Lecture notes: redesigning an antibody against a DUF327 family protein

The target is a DUF327 family protein from Alteribacter, and the antibody covers a patch built from two helical stretches and the loops beside them. The patch is mixed in character: several positively charged side chains and one negatively charged one stand among small and greasy residues, and some of the loop backbone is open to hydrogen bonding. The sequence shown may be one domain of a longer protein.

Target sequence: MDMIKAAGKPHTEPRTIHIKARRSGTAFQDMLQKDQEKHSRDRFDAMLLKMEDQAGRLARSGTARDLQDYKNLVADFLKTAVAFTLKREESRSGHRSGAEKVHQLVRKTDKELAALTEEVLTDQKGLSVMRRTGVIKGLLVNVYT

The binder is an antibody Fv, a heavy and a light variable domain that meet the target mostly through their CDR loops, called H1 to H3 and L1 to L3. Residues are numbered sequentially along each chain.

Starting design: VH: EVQLQQSGPELVKPGASVKMSCKASGYTFTSYIMHWVKQKPGQGLEWIGYIDPYDGYTKYNEKFKGKATLTSDKSSSTAYMELSSLTSEDSAVYYCARIKSAAYWGQGTLVTVSA VL: DIVMTQSPATLSVTPGDRVSLSCRASQSIGQYVHWYRQKSHESPRLLIKYAKTLASGIPSRFSGSGSGSDFTLSINSVEPEDVGVYYCQNLLELPFTFGSGTKLEIK

On the target, the helical part of the patch included L58, A59, R60, S61, A64, R65, L121, T122, G126 and L127, and the loops supplied G62, T63, D123, Q124 and K125. In the starting model, heavy D55 paired with R60, heavy K100 with D123, and light E93 with R65, each a salt bridge. Light L94 and F96 packed on T63. Structures and binding changes alike were computed, and no measurement has confirmed them. Each variant below was compared with the current lead, which at first was the starting design.

The first variant carried three mutations: heavy T to P at position 30, heavy S to G at position 31, and light Y to R at position 32. Affinity annotation (all three together): a large predicted decline from the current lead, which stayed as it was. In the lead, heavy S31 in H1 made a backbone-to-backbone hydrogen bond with K125, T30 made only slight contact with the same lysine, and light Y32 in L1 packed on A64. The model could not place the variant reliably, so its new contacts cannot be read. One possible factor is that arginine put a positive charge where a neutral aromatic ring had rested on a small, apolar alanine.

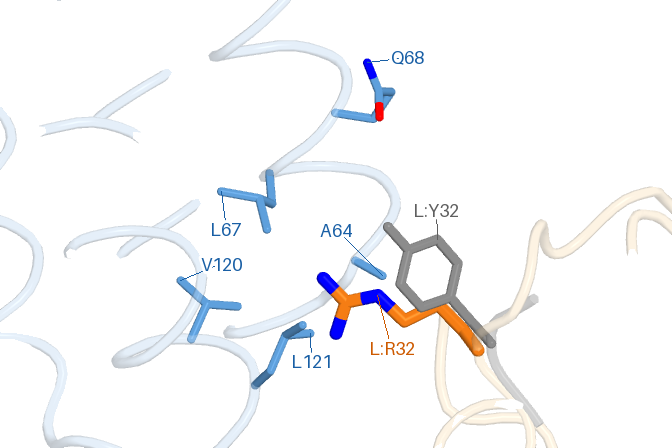
Close-up of light Y to R at position 32, with the variant laid onto the earlier design's pose and target residues A64, L67, Q68, V120 and L121 drawn; the old side chain is gray, the new one orange and the target's residues blue. These views use one predicted model apiece and draw its polar contacts as dashes; some don't hold up in repeat predictions, and the text doesn't count them.

Next came heavy Y to G at position 57 with light L to V at position 92. The pair was predicted to yield a binder that grips the target far less firmly than the current lead, so neither mutation was kept. Heavy Y57 in H2 had packed on R60. Light L92 in L3 had packed on A64 and R65 and bonded to both through its backbone. Again no dependable pose came back. Glycine has no side chain to lay against R60, which probably hurt, though the change at light 92 cannot be cleared of blame.

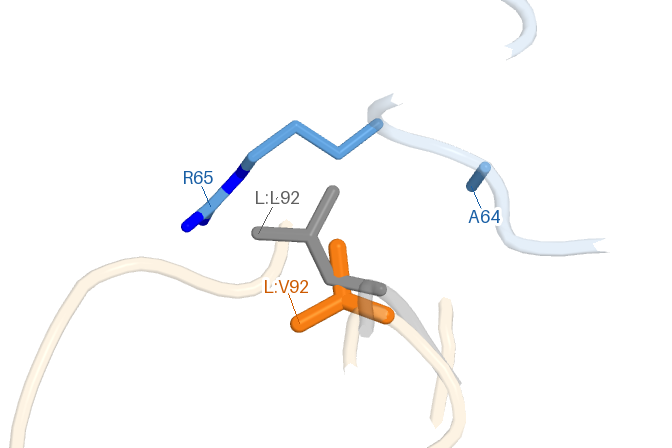
Close-up of light L to V at position 92, with target residues A64 and R65.

The following variant paired heavy D to P at position 55 with light L to M at position 94. The predicted effect of the two on binding was negative, and the current lead stood. Heavy D55 in H2 had formed a salt bridge with R60, and proline kept no lasting contact there. Light M94 in L3 still packed on T63 and reached S61 as well, while heavy Y54 lost its packing on K125. The likeliest reason is the missing negative charge opposite R60, since proline cannot supply one.

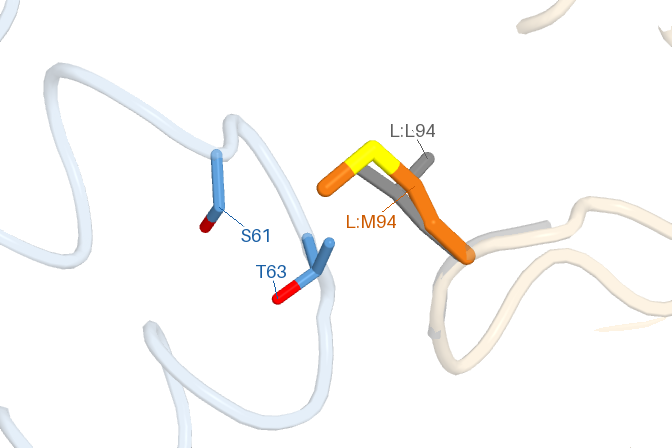
Close-up of light L to M at position 94, with target residues S61 and T63.

Then heavy S to V at position 31 was combined with heavy I to N at position 99. Affinity annotation (both mutations): a predicted decline from the current lead, which was retained. The backbone bond between position 31 and K125 disappeared, and V31 only grazed R60. Position 99, in H3, touched D123 lightly before and after. The whole pose shifted, and with it went the hydrogen bond from heavy H35 to D123, the one from D52 to the backbone of G126, and the packing of Y54 on K125. With so much moving at once, the loss cannot be assigned to either mutation.

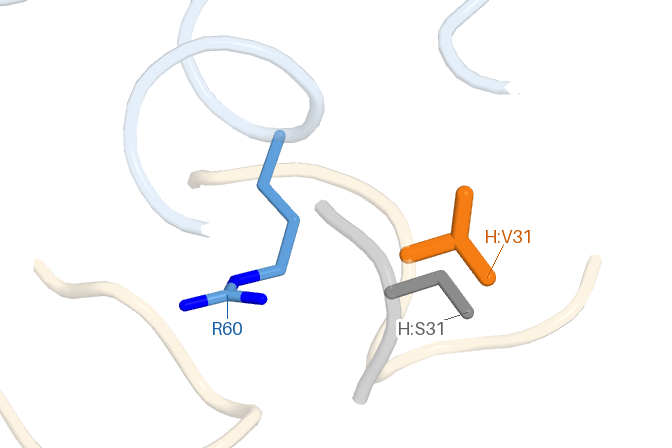
Close-up of heavy S to V at position 31, with the old binder laid onto the new pose and target residue R60 drawn.

Two neighbors in L3 changed next: light L to T at position 94 and light F to S at position 96. This variant was predicted to hold the target much less firmly than the current lead, and it was set aside. Both original side chains had packed on T63. No trustworthy pose was available for the replacements. Both are smaller and more polar, so a plausible reading is that the greasy cover over T63 was lost.

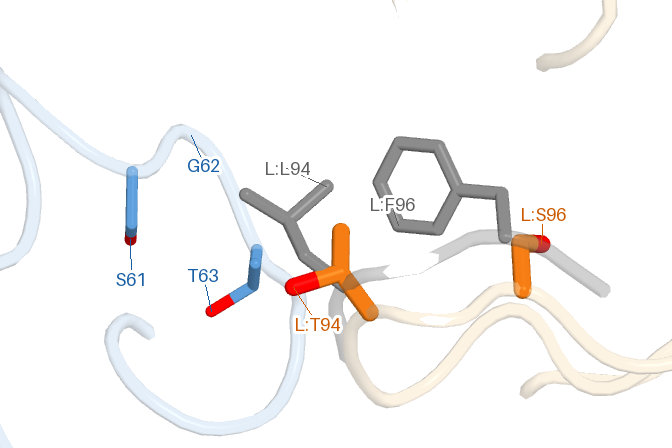
Close-up of light L to T at position 94 and light F to S at position 96, with target residues S61, G62 and T63.

The next variant held heavy Y to L at position 50, light L to E at position 91, and light F to I at position 96. Their combined effect on binding was predicted to be roughly neutral, and the current lead was kept. Heavy Y50 in H2 had used its side chain to bond to the backbone of R60 and S61, and L50 merely brushed both. Light E91 made light contact with G62, T63 and A64, while I96 held nothing steadily. Elsewhere, heavy S31 moved its backbone bond from K125 to G126, I33 lost its backbone bond and packing at D123, and heavy Y32 began to pack on D123 and K125. The new contacts may have offset the lost ones.

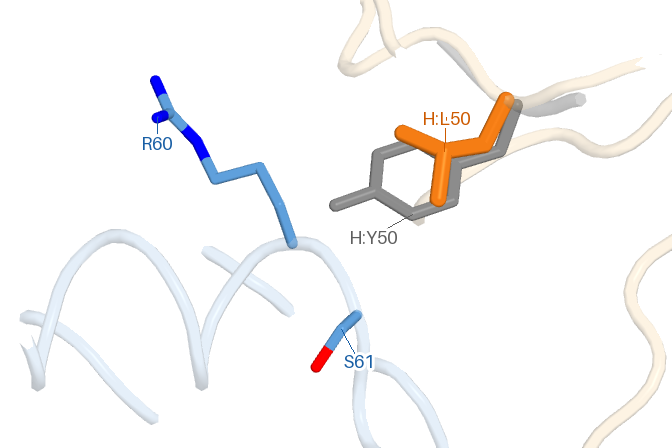
Close-up of heavy Y to L at position 50, with the old binder laid onto the new pose and target residues R60 and S61 drawn.

After that, heavy I to L at position 33 was joined with heavy S to T at position 101. Affinity annotation (the pair): a predicted decline from the current lead, which did not change. L33 in H1 kept both the backbone bond and the packing that I33 had made with D123. At position 101 in H3, the backbone bond with L121 gave way to packing on L121 and T122. Heavy D52 also lost its bond to the backbone of G126, and K100 its backbone bond to D123. These lost hydrogen bonds probably outweighed the added packing.

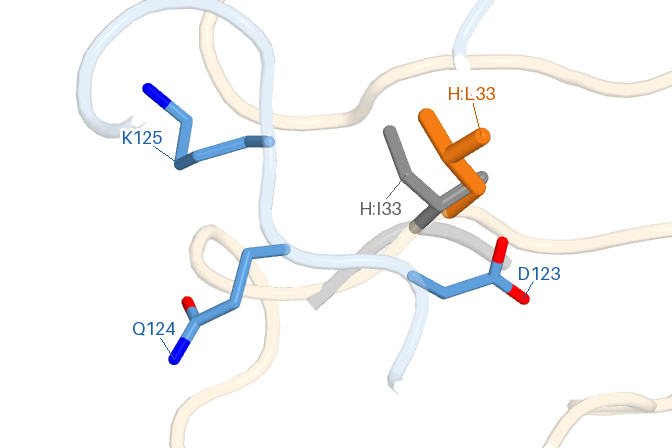
Close-up of heavy I to L at position 33, with target residues D123, Q124 and K125.

Another triple followed: heavy S to T at position 31, heavy I to Q at position 33, and light E to W at position 93. It was predicted to give a binder with a far weaker grip than the current lead, and none of the three was carried forward. Heavy 31 and 33 had bonded through their backbones to K125 and D123, and light E93 in L3 had packed on R65 and formed a salt bridge with it. The model settled on no reliable placement. Tryptophan is uncharged and cannot replace that salt bridge, which may be part of the cause.

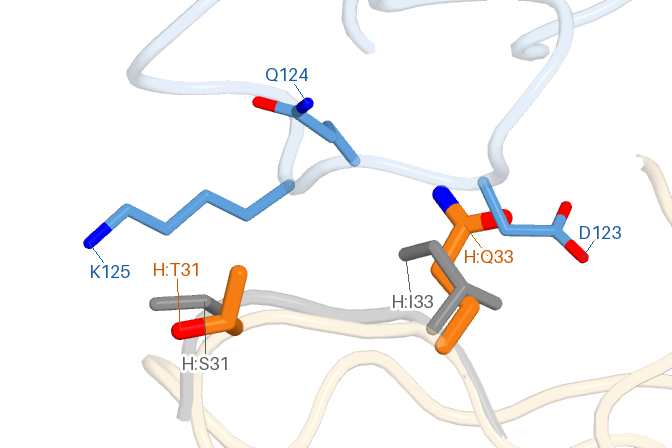
Close-up of heavy I to Q at position 33 and heavy S to T at position 31, with target residues D123, Q124 and K125.

The next pair lay in the light chain: A to E at position 55 and F to Y at position 96. The predicted effect on binding was positive, so both were carried forward into a new current lead. Position 55, in L2, had no steady contact with the target before or after. Y96 touched G62 and T63 only lightly, where F96 had packed on T63. The contacts do not explain the gain, and the two mutations were not separated.

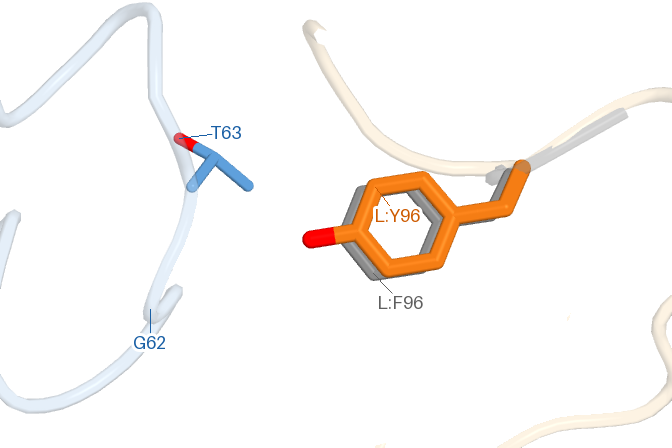
Close-up of light F to Y at position 96, with target residues G62 and T63.

On this new lead, heavy I to L at position 33, heavy Y to I at position 50, and light E to S at position 93 were tried together. Affinity annotation (all three): a large predicted decline from the current lead, which held its place. At stake were heavy I33's contacts with D123, Y50's bonds to the backbone of R60 and S61, and light E93's salt bridge with R65. No dependable pose emerged to show what replaced them. Serine carries no charge, so the loss of the pairing with R65 is a reasonable suspect.

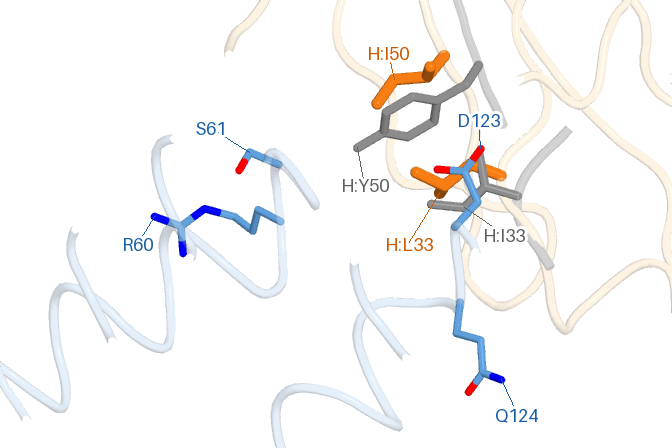
Close-up of heavy I to L at position 33 and heavy Y to I at position 50, with target residues R60, S61, D123 and Q124.

The heavy chain changed next, with S to D at position 31 and I to L at position 99. The variant was predicted to grip the target more firmly than the current lead, and it became the new one, carrying both mutations. D31 kept the backbone bond with K125 and added a salt bridge to it. L99 touched D123 as lightly as I99 had. The side chain of S101 gained a bond to the backbone of L121, while Y50 lost its bond to S61 and K100 its packing on T122. The opposite charges of aspartate and lysine offer the simplest explanation.

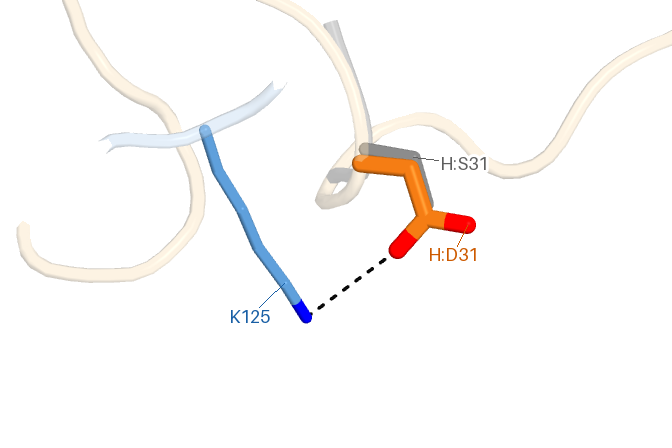
Close-up of heavy S to D at position 31, with target residue K125.

Heavy Y to E at position 57 then came with heavy L to I at position 99, which restored the starting residue there. The predicted effect on binding was strongly negative, and the current lead was unchanged. Y57 had packed on R60, whereas E57 held no steady contact, and position 99 still only skimmed D123. Heavy Y50 regained its bond to the backbone of S61 and light Q27 bonded to R65, but the prediction remained poor. Losing the aromatic packing on R60 probably mattered most, and glutamate's opposite charge did not make up for it in the model.

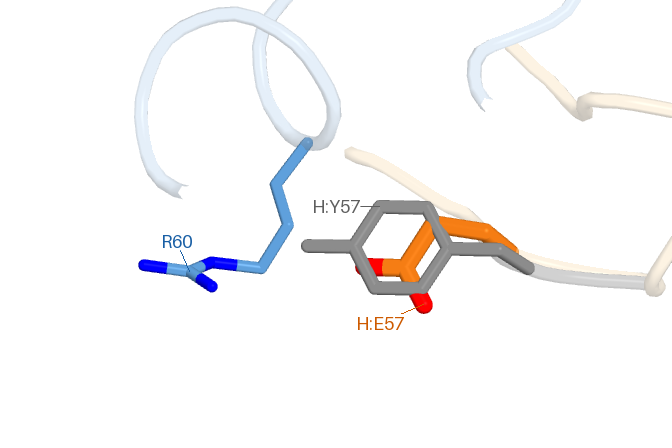
Close-up of heavy Y to E at position 57, with target residue R60.

Three heavy-chain mutations made the next variant: I to R at position 33, K to G at position 100, and A to H at position 102. Affinity annotation (the trio): a predicted improvement over the current lead, so all three were carried forward. R33 kept the backbone bond and packing at D123, and added a salt bridge with D123 and side-chain bonds to the backbone of A59 and Q124. G100 gave up K100's own salt bridge with D123, its packing, and its bonds to the backbone of G62 and V120. H102 newly packed on T122. It seems that the positive charge facing D123 passed from position 100 to position 33, with extra bonds gained on the way.

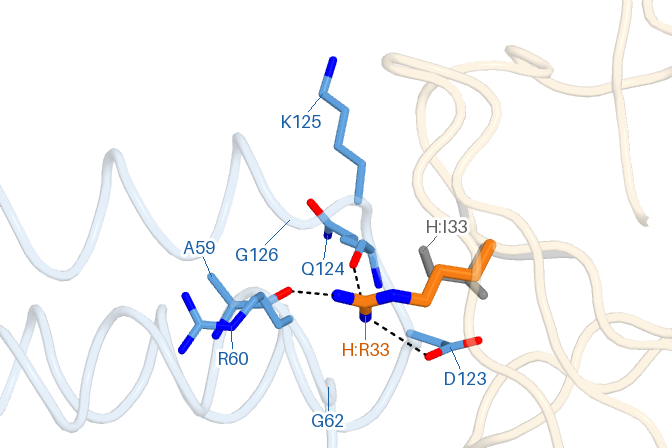
Close-up of heavy I to R at position 33, with target residues A59, R60, G62, D123, Q124, K125 and G126.

Heavy D to T at position 52 and heavy L to A at position 99 were then tested on that lead. The pair was predicted to bind far less firmly, and the current lead stayed. D52 in H2 had packed on K125 and bonded to the backbone of G126, and T52 only brushed K125. A99 kept slight contact with T122 and D123. R33 lost its backbone bond with D123, S101 its side-chain bond to L121, and H102 its packing on T122, while Y50 regained its bond to S61. Threonine lacks aspartate's negative charge beside K125, a likely but not isolated cause.

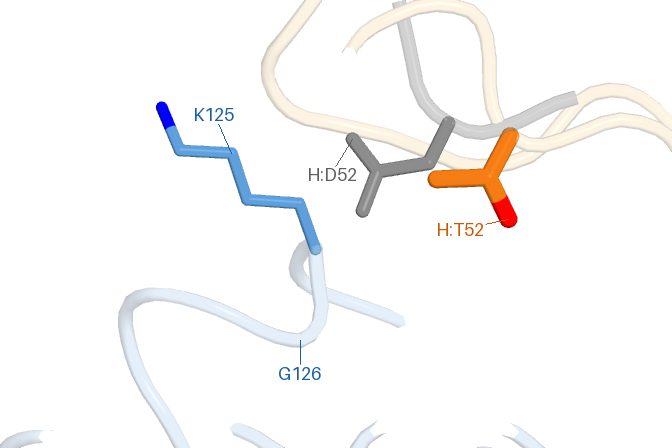
Close-up of heavy D to T at position 52, with target residues K125 and G126.

Next, heavy R to S at position 33 was paired with heavy D to E at position 52. Their joint effect on binding was predicted to be strongly negative, and neither was kept. S33 retained the backbone bond with D123 but lost the salt bridge, the packing, and the side-chain bonds to A59 and Q124. E52 kept the packing on K125 and the bond to the backbone of G126. The loss therefore points to the missing arginine, although the longer acid at position 52 was not tested alone.

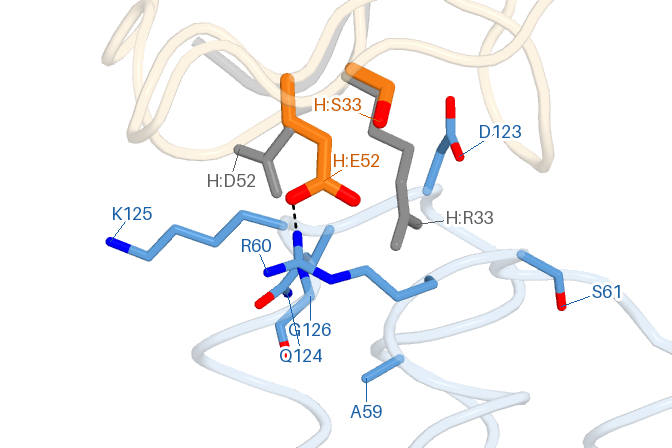
Close-up of heavy R to S at position 33 and heavy D to E at position 52, with target residues A59, R60, S61, D123, Q124, K125 and G126.

Heavy L to V at position 99 and light Y to N at position 32 came together next. Affinity annotation (both): no clear predicted departure from the current lead, which was retained. V99 packed on D123, where L99 had only touched it and T122. N32 made lighter contact with A64 than Y32 had. A small gain and a small loss may have canceled out.

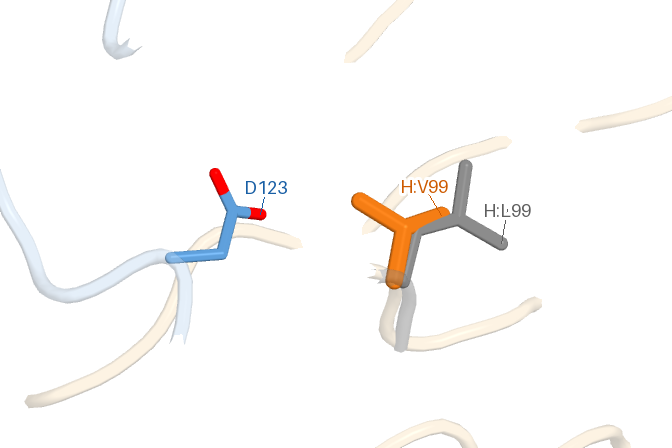
Close-up of heavy L to V at position 99, with target residue D123.

The overall best was therefore the variant that brought in heavy R33, G100 and H102, on top of heavy D31 and L99 and light E55 and Y96. It was predicted to bind far better than the starting design.

Final design: VH: EVQLQQSGPELVKPGASVKMSCKASGYTFTDYRMHWVKQKPGQGLEWIGYIDPYDGYTKYNEKFKGKATLTSDKSSSTAYMELSSLTSEDSAVYYCARLGSHAYWGQGTLVTVSA VL: DIVMTQSPATLSVTPGDRVSLSCRASQSIGQYVHWYRQKSHESPRLLIKYAKTLESGIPSRFSGSGSGSDFTLSINSVEPEDVGVYYCQNLLELPYTFGSGTKLEIK

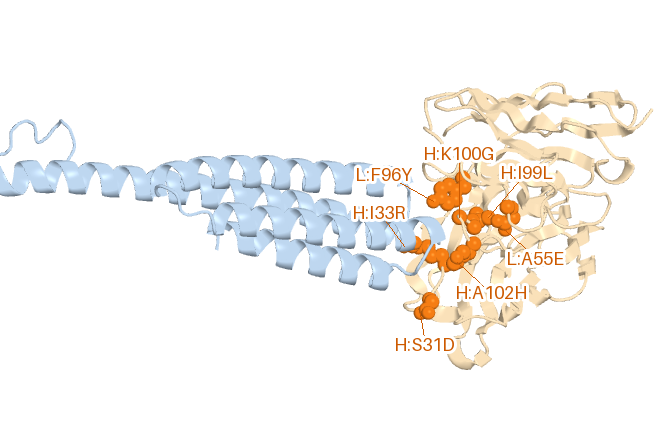
The whole final complex, with the target pale blue, the binder pale orange, and the side chains that differ from the start shown as orange spheres.

What does this target want from a binder? Above all, the predictions favor charges that answer its own. Negative side chains suited heavy 31 against K125, heavy 55 against R60, and light 93 against R65. A positive one suited heavy 33 against D123, and once arginine stood there, the lysine at heavy 100 could be given up. Heavy 52 was best left as aspartate, beside K125 and G126. Heavy 57 called for an aromatic ring on R60, as both glycine and glutamate came with large predicted losses. Light 94 favored leucine over T63, and light 96 a sizable side chain, with tyrosine in the best design and serine in a poor one. Serine at heavy 101 was worth keeping for its bonds to L121.

Other positions were looser or less clear. Heavy 99 accepted leucine or valine, and light 32 accepted asparagine, though arginine there came with a large loss. Heavy 50 gave mixed results when its tyrosine was replaced. The things to avoid are removing a charge that already has a partner, shrinking the side chains over T63, and trading away the ring at heavy 57. Most mutations were tested in company, so these lessons are what the predictions favor, not settled rules.